# Side-chain preferences of a minibinder against bleomycin resistance protein

The target is a bacterial bleomycin resistance protein. The site combines a patch of β-strands rich in aromatic side chains with neighbouring loops that carry hydrophobic and acidic residues.

Target sequence: MERIGLGHAVPVLRVRDADAAARFYVDHLGFARDWEHRFAPELPLYLQVVRGDCTLHLSEHEGDGTPHAAVWIAVDDVHALHADLHARGVDATVDEDAPGGATLTVEDPDGNQLRFCRPA

Starting binder, 91 residues: MSRREREDRALQDESFAELRELVQEFMAGMSPAKSKEELLREFDGFVRRLGRVARRVRGNPAVGEPVATMAMQGAMLIRKMIDEQAARAAQ

Backbone model:
Amino acid sequence: MERIGLGHAVPVLRVRDADAAARFYVDHLGFARDWEHRFAPELPLYLQVVRGDCTLHLSEHEGDGTPHAAVWIAVDDVHALHADLHARGVDATVDEDAPGGATLTVEDPDGNQLRFCRPA
Amino acid sequence: MSRREREDRALQDESFAELRELVQEFMAGMSPAKSKEELLREFDGFVRRLGRVARRVRGNPAVGEPVATMAMQGAMLIRKMIDEQAARAAQ
């Protein structure tokens, strides 16, 4: 009870095809595909992707996540990330006028939004 | 990849295979003739078996979380199947 610390959250994103989603995160967003599981060939795939300190789960399971989720992701340099993602084929722009500061929003194939912004 | 990382991955793979087998065994035993009450009784034992796999590796920082995650997903998946089977039987 003295100090109850919470660790980093791991967002669970709903996807229709986790293999296809993982290719997007790896090829376009520079994540690495980590571990995955599927209980049988006809059952949903669940996988983890990581980049730096950012960990995401991509789930085909009904009941995991909400379609079209939004995730806020801290990044030290939004413009450097923009340049990196542009080199990987991502056609997104930095919103310099976002209320919380310069923000780069990327949408995955399933409509989930990744909102990259420098922490305050 | 370091020797420790290879050992952790092997332990994770073994644990995942065990969890997969438990889920597949439960699915194979889901007879349409079983009542929801009967399936939920079997489900309690199944969840305990999943938990034993997860507890065995809980002390390993690299393996504990992935295995606990898969164990929880297995329980949720099977519970959903039980509920769906019971719903179809009531129609």

Target residues D34, W35, E36, H37, Y46 and H57 lie in strands, while R38, F39, A40, E42, L43, P44, H61, E62 and D64 lie in loops. The binder meets them with helices 1 and 3. Every structure and binding outcome described here is computed rather than measured. Each step mutates the template, the best design so far, and is judged against it.

## The strand face and adjoining loops

Step 1 combines R9->F in helix 1 with L77->Y in helix 3. Binder R9 only grazes target D34 and W35, while L77 rests against target F39. The variant is predicted to be far less able to bind. F9 makes no lasting contact, Y77 leaves F39 for target L43, P44 and H61, and binder Q73 now reaches F39. The tyrosine may fit poorly between the loops, but the two mutations cannot be separated here.

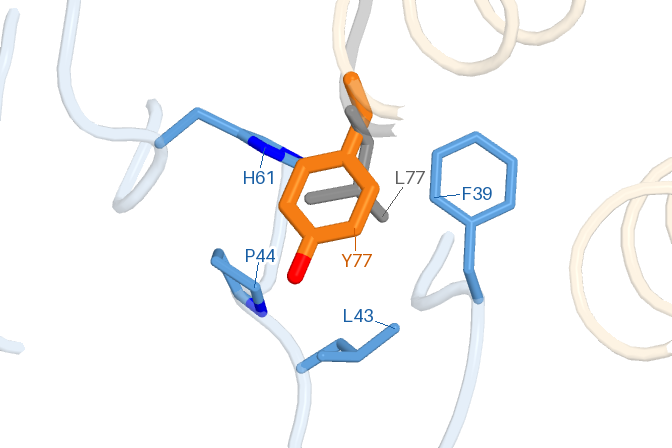
L77->Y with target F39, L43, P44 and H61, showing the old side chain in gray, the new one in orange and target residues in blue. Each close-up shows one of several predicted models, with close polar atoms joined by dashes; some don't hold up in repeat predictions, and the text doesn't count them.

Step 2 makes T69->L in helix 3, where the threonine lies against target W35 and Y46. The prediction is essentially no change in binding, and the starting design remains the template. L69 keeps only Y46. Among other shifts, binder Q12 settles against target W35 and Q73 loses target H37, so gains and losses may cancel.

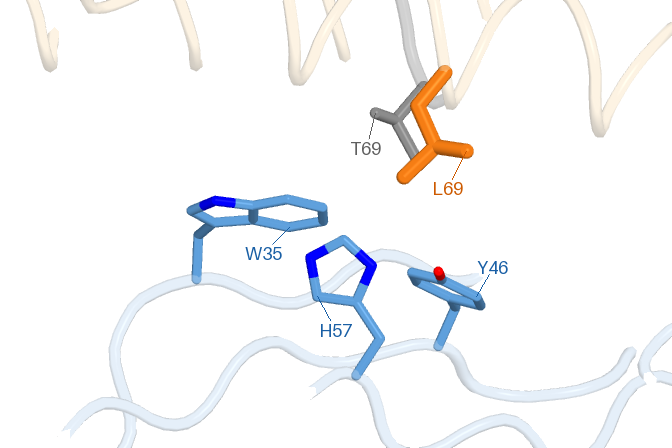
T69->L with target W35, Y46 and H57.

In step 3, E38->Q removes a charge from binder helix 2, at a position with no consistent target contact. The computed verdict is neutral. Q38 also stays clear of the target, which probably explains the indifference.

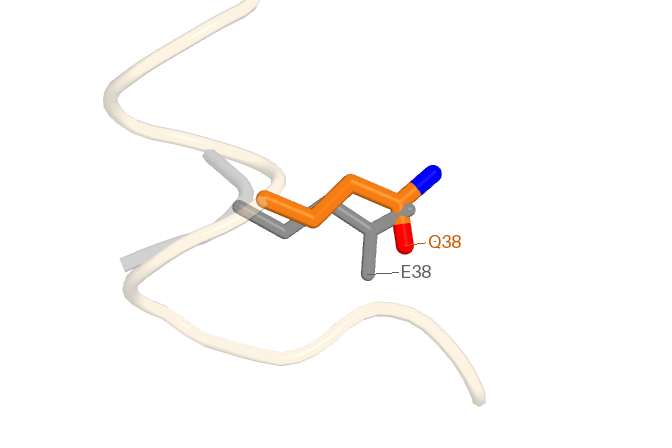
E38->Q, with no target residue near enough to be drawn.

Step 4 changes the arginine that grazes target D34 and W35, this time alone, with R9->I. Binding is expected to be about unaltered. I9 has no persistent contact, suggesting that the arginine contributes little in this template.

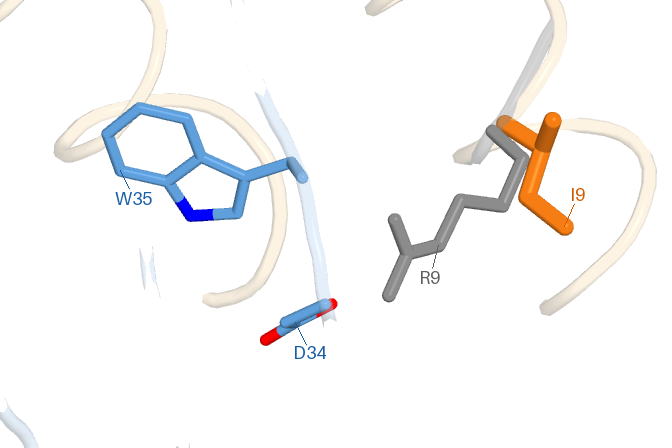
R9->I with target D34 and W35.

Step 5, M27->A, shortens a helix 1 residue that leans on target L43. Its predicted effect is to reduce binding. A27 no longer reaches the target, and the lost hydrophobic contact is the likely cost.

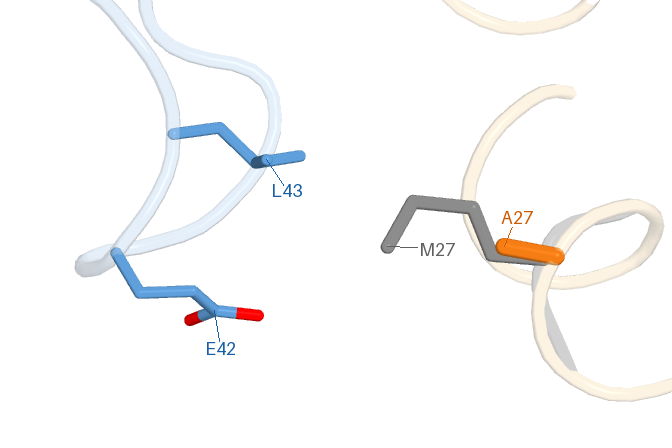
M27->A with target E42 and L43.

Step 6 introduces P66->S in helix 3, where the proline sits against target W35. Modelled binding is on par with that of the template. S66 holds the same contact, so the proline ring appears dispensable when another small residue replaces it.

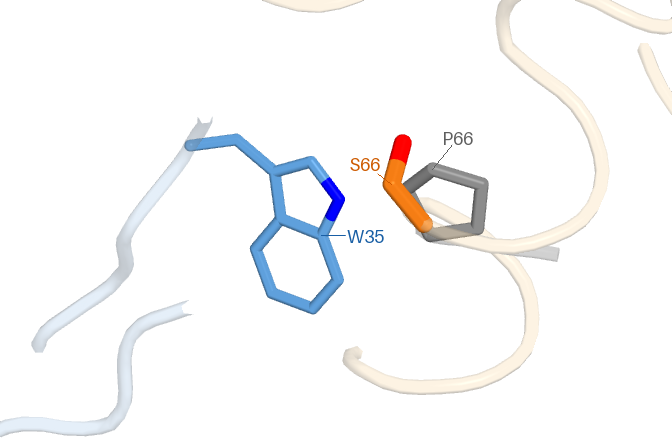
P66->S with target W35.

Step 7 pairs V23->W with M27->W in helix 1, replacing residues that touch target F39 and L43, respectively. This variant is predicted to be less able to bind. W23 contacts F39 and L43, and W27 spreads over target A40, E42 and L43, but binder L77 loses F39. Two bulky rings may disturb the packing around this loop, although neither can be blamed individually.

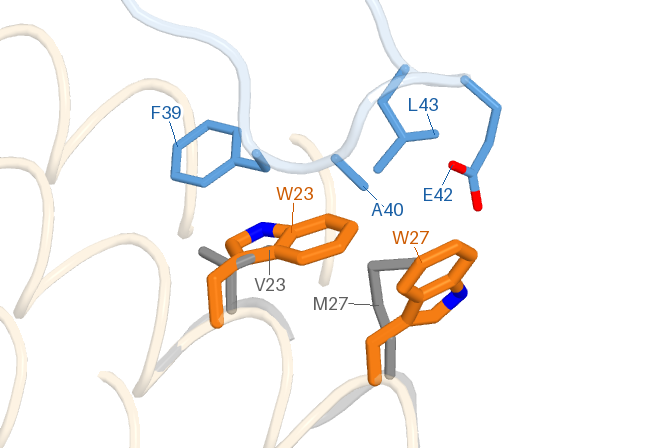
V23->W and M27->W with target F39, A40, E42 and L43.

Step 8 joins Q12->F in helix 1 to P66->I in helix 3. Binder Q12 brushes target W35, and P66 lies against it. The model predicts a much worse binder. Both new side chains contact W35, but binder T69 loses W35 and Y46, and M70 trades target F39 for Y46. Together, the larger residues may crowd the tryptophan and shift helix 3.

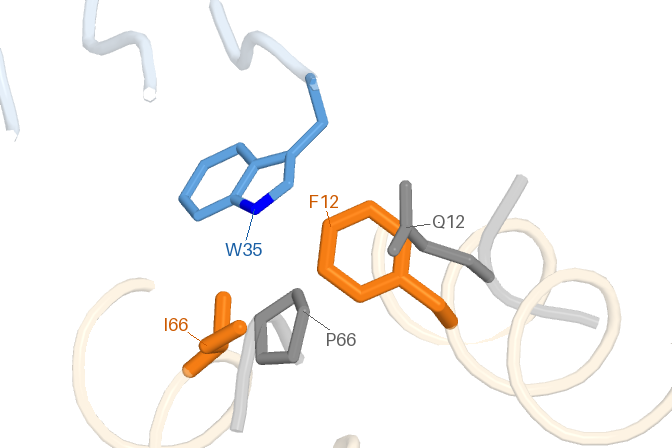
Q12->F and P66->I with target W35.

## The F39 and H61 loops

Step 9 makes L77->F, changing only the binder leucine that rests on target F39. The computed verdict is a loss. F77 keeps F39 and adds target L43 and H61. The added contacts bring no benefit, perhaps because a rigid, flat ring suits this space less well than leucine does.

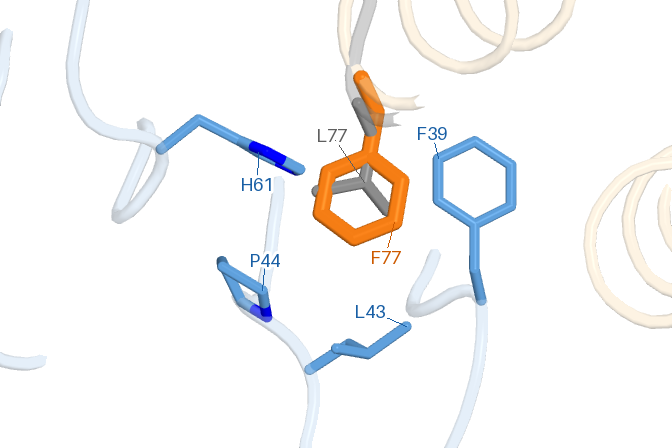
L77->F with target F39, L43, P44 and H61.

Step 10 replaces the same leucine beside target F39 with L77->W. Binding is expected to be greatly diminished. W77 touches the same residues as F77, and binder Q73 gains target H61. The heavier penalty for the larger ring suggests limited room, and is consistent with the tyrosine-containing variant of step 1.

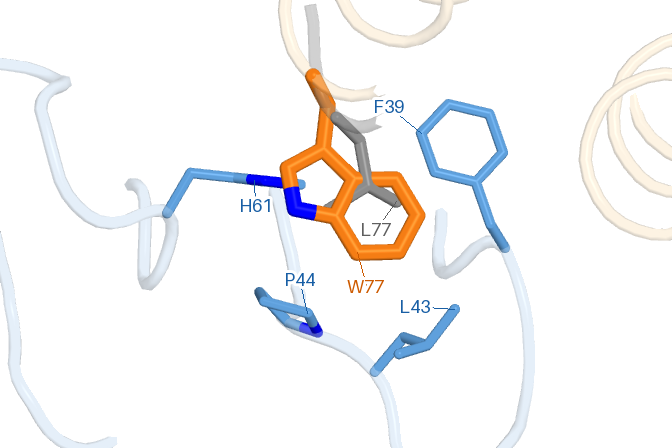
L77->W with target F39, L43, P44 and H61.

Step 11, M27->R, puts a positive charge in place of the methionine that contacts target L43. The predicted effect is to leave binding much as it was. R27 still lies along L43 and adds a salt bridge to target E42. Its aliphatic stem probably stands in for methionine, as alanine cannot, while the ion pair yields no evident net gain.

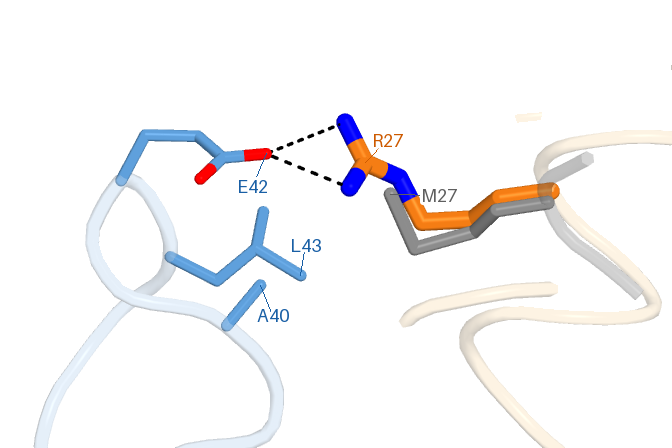
M27->R with target A40, E42 and L43.

## Helix 2 and the two contacting helices

Step 12 combines R55->K in helix 2 with T69->L. Binder R55 has no regular target contact, whereas T69 touches target W35 and Y46. Predicted binding is better than that of the template, and this variant becomes the new template. K55 stays off the target, and L69 only skims W35 and H57. Binder M70 gains target W35 and Y46 while giving up F39, and target H37 gains binder R20 but loses Q73.

This repacking may account for the improvement. T69->L alone is neutral in step 2 and R55->K is not tested alone, so the gain belongs to the pair.

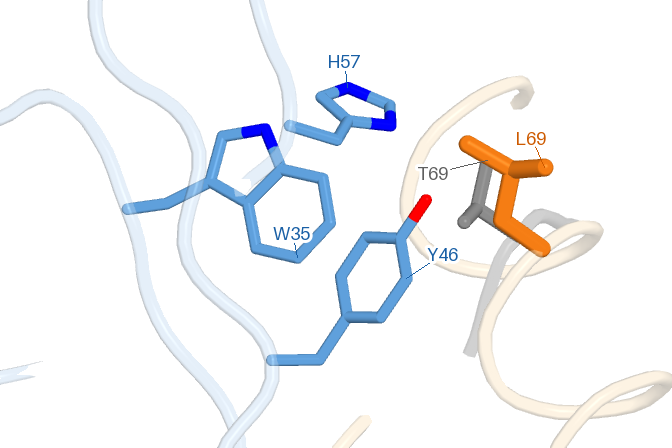
T69->L with target W35, Y46 and H57.

Step 13 makes L77->N. In the current template, this leucine contacts target F39, L43 and H61. The variant is predicted to be much less able to bind. N77 makes only glancing contact with F39 and H61, and its short polar side chain probably covers this largely hydrophobic patch poorly. With the aromatic substitutions, this suggests that position 77 needs both nonpolar character and a particular shape.

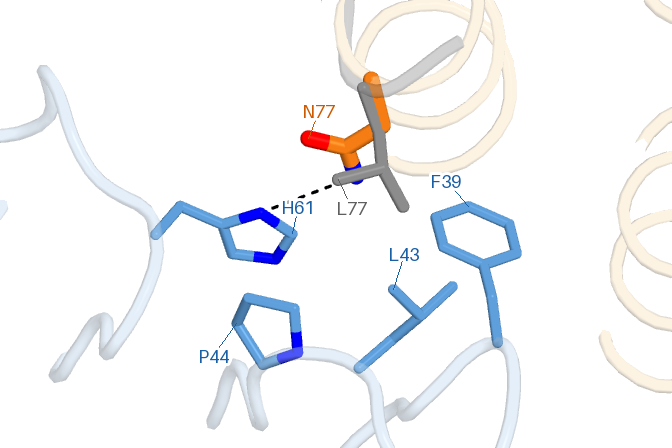
L77->N with target F39, L43, P44 and H61.

Step 14 combines R9->D and R20->Y in helix 1. Binder R9 now forms a salt bridge with target D34 and a hydrogen bond to its backbone, while R20 lies across target H37 and F39. The prediction is a far worse binder. The model cannot place this variant on the target reliably, so no new contacts can be assigned. Aspartate might repel D34, and tyrosine might fit badly where a flexible arginine lay, but either explanation is conjecture.

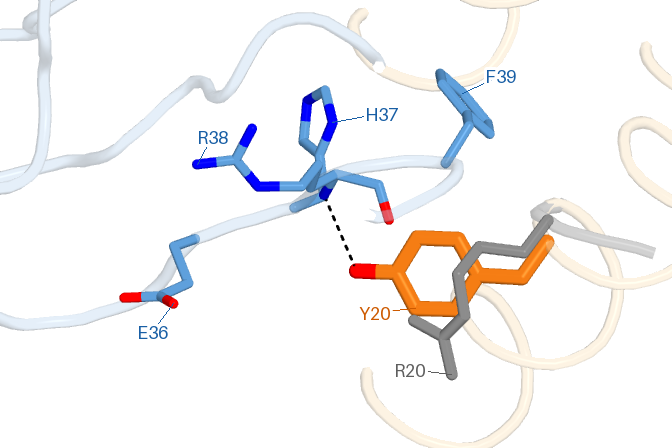
R20->Y with target E36, H37, R38 and F39.

Step 15, F16->I, alters the helix 1 residue that spans target W35 and H37. The computed verdict is a large loss. I16 retains only H37. Binder R20 exchanges its contact with H37 for a hydrogen bond to the backbone of target R38, and M70 loses target Y46. Isoleucine branches close to its backbone, which may hinder the helix from seating against the strand.

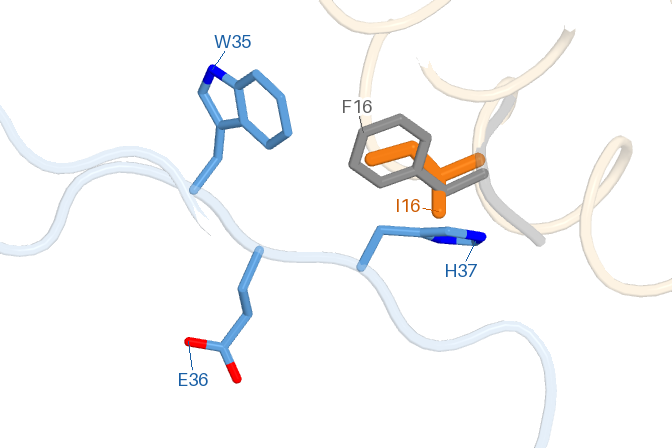
F16->I with target W35, E36 and H37.

Step 16 makes V23->M, lengthening the helix 1 valine that touches target F39. Binding is expected to be sharply diminished. M23 still contacts F39, but binder M70 moves from target W35 and Y46 back to F39, and R20 loses target H37. This undoes much of the repacking of step 12, a plausible cause of the decline. Size alone is an incomplete explanation, since the double tryptophan variant of step 7 costs its own template less.

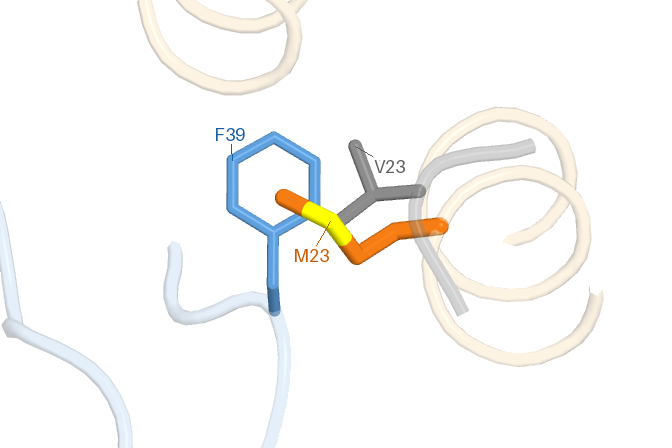
V23->M with target F39.

Step 17 returns to the phenylalanine over target W35 and H37, with F16->L. The predicted effect is to leave binding about as it was, and the template is retained. L16 contacts H37 and forms a hydrogen bond to it through the binder backbone. Leucine and isoleucine both give up W35, so that loss alone cannot explain step 15. The position of the side-chain branch more likely matters.

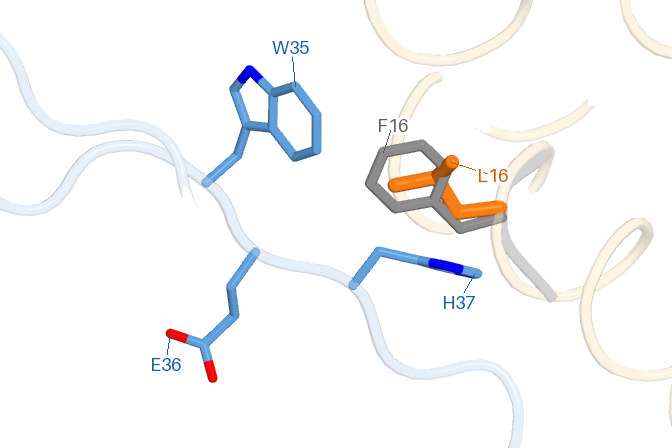
F16->L with target W35, E36 and H37.

## The middle of helix 3

Step 18 introduces M72->R at a binder position with no sustained target contact. Modelled binding is better than that of the template, and the mutation is carried forward. R72 does not engage the target either. Binder F16 gains a backbone hydrogen bond to target H37, while Q73 loses target H61. These contacts do not clearly explain the gain, though a positive charge may suit the acidic site from a distance.

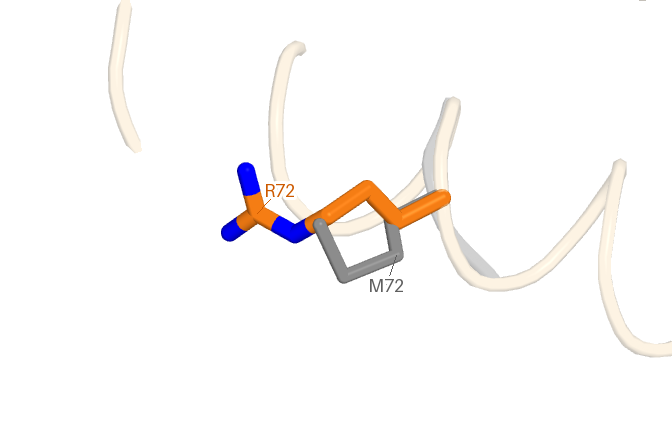
M72->R, with no target residue close enough to appear.

Step 19 makes Q73->K. The binder glutamine lies against target F39 and Y46 and forms a hydrogen bond to target D64. The variant is predicted to be better able to bind and becomes the template. K73 keeps both aromatic contacts, adds target H61 and forms a salt bridge with D64. Binder L77 gains target F39, P44 and H61 while releasing L43, and binder E84 no longer sits near the like-charged target E62. Lysine probably suits this position because its hydrocarbon stem can lie along the rings while its amine reaches the carboxylate.

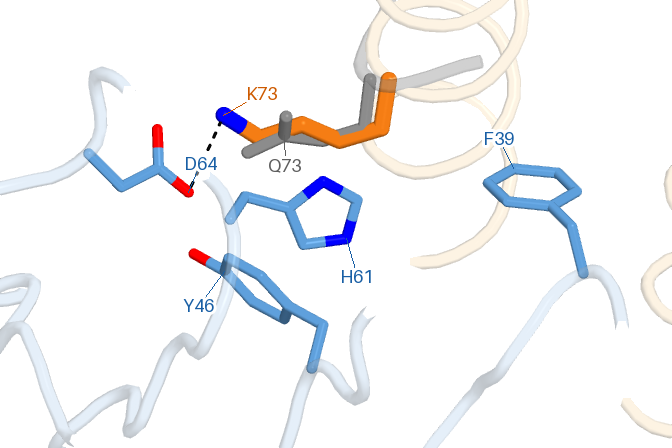
Q73->K with target F39, Y46, H61 and D64.

## The complete interface

The best design overall carries R55->K, T69->L, M72->R and Q73->K. It is predicted to bind far better than the starting design, and its interface is modelled with confidence.

Final binder: MSRREREDRALQDESFAELRELVQEFMAGMSPAKSKEELLREFDGFVRRLGRVAKRVRGNPAVGEPVALMARKGAMLIRKMIDEQAARAAQ

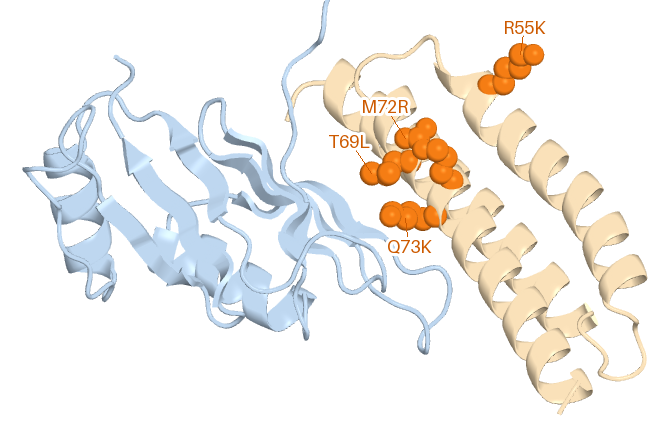
The final complex, with the target in pale blue, the binder in pale orange and side chains that differ from the start as orange spheres.

On the strands, the predictions favor hydrophobic cover for target W35, H37 and Y46, supplied chiefly by binder F16, P66, L69 and M70. Position 16 accepts phenylalanine or leucine, and position 66 accepts proline or serine. Around target F39 and L43, they favor valine at binder position 23, leucine at 77 and a long side chain, methionine or arginine, at 27. Binder R20 lies along target H37, R38 and F39, and Q24 forms a hydrogen bond to the F39 backbone.

The acidic residues of the site are met by positive charges, with binder K73 paired to target D64, K80 to E62 and R9 to D34. Of these, only K73 is supported by a predicted gain from a single mutation. Arginine at binder position 72 is also favored, without direct contact.

The predictions argue against aromatic residues or asparagine at binder position 77, isoleucine at 16, methionine at 23 and alanine at 27. They also disfavor enlarging positions 12 and 66 together or 23 and 27 together, and combining R9->D with R20->Y. Overall, they favor well-fitted side chains and complementary charge over added bulk.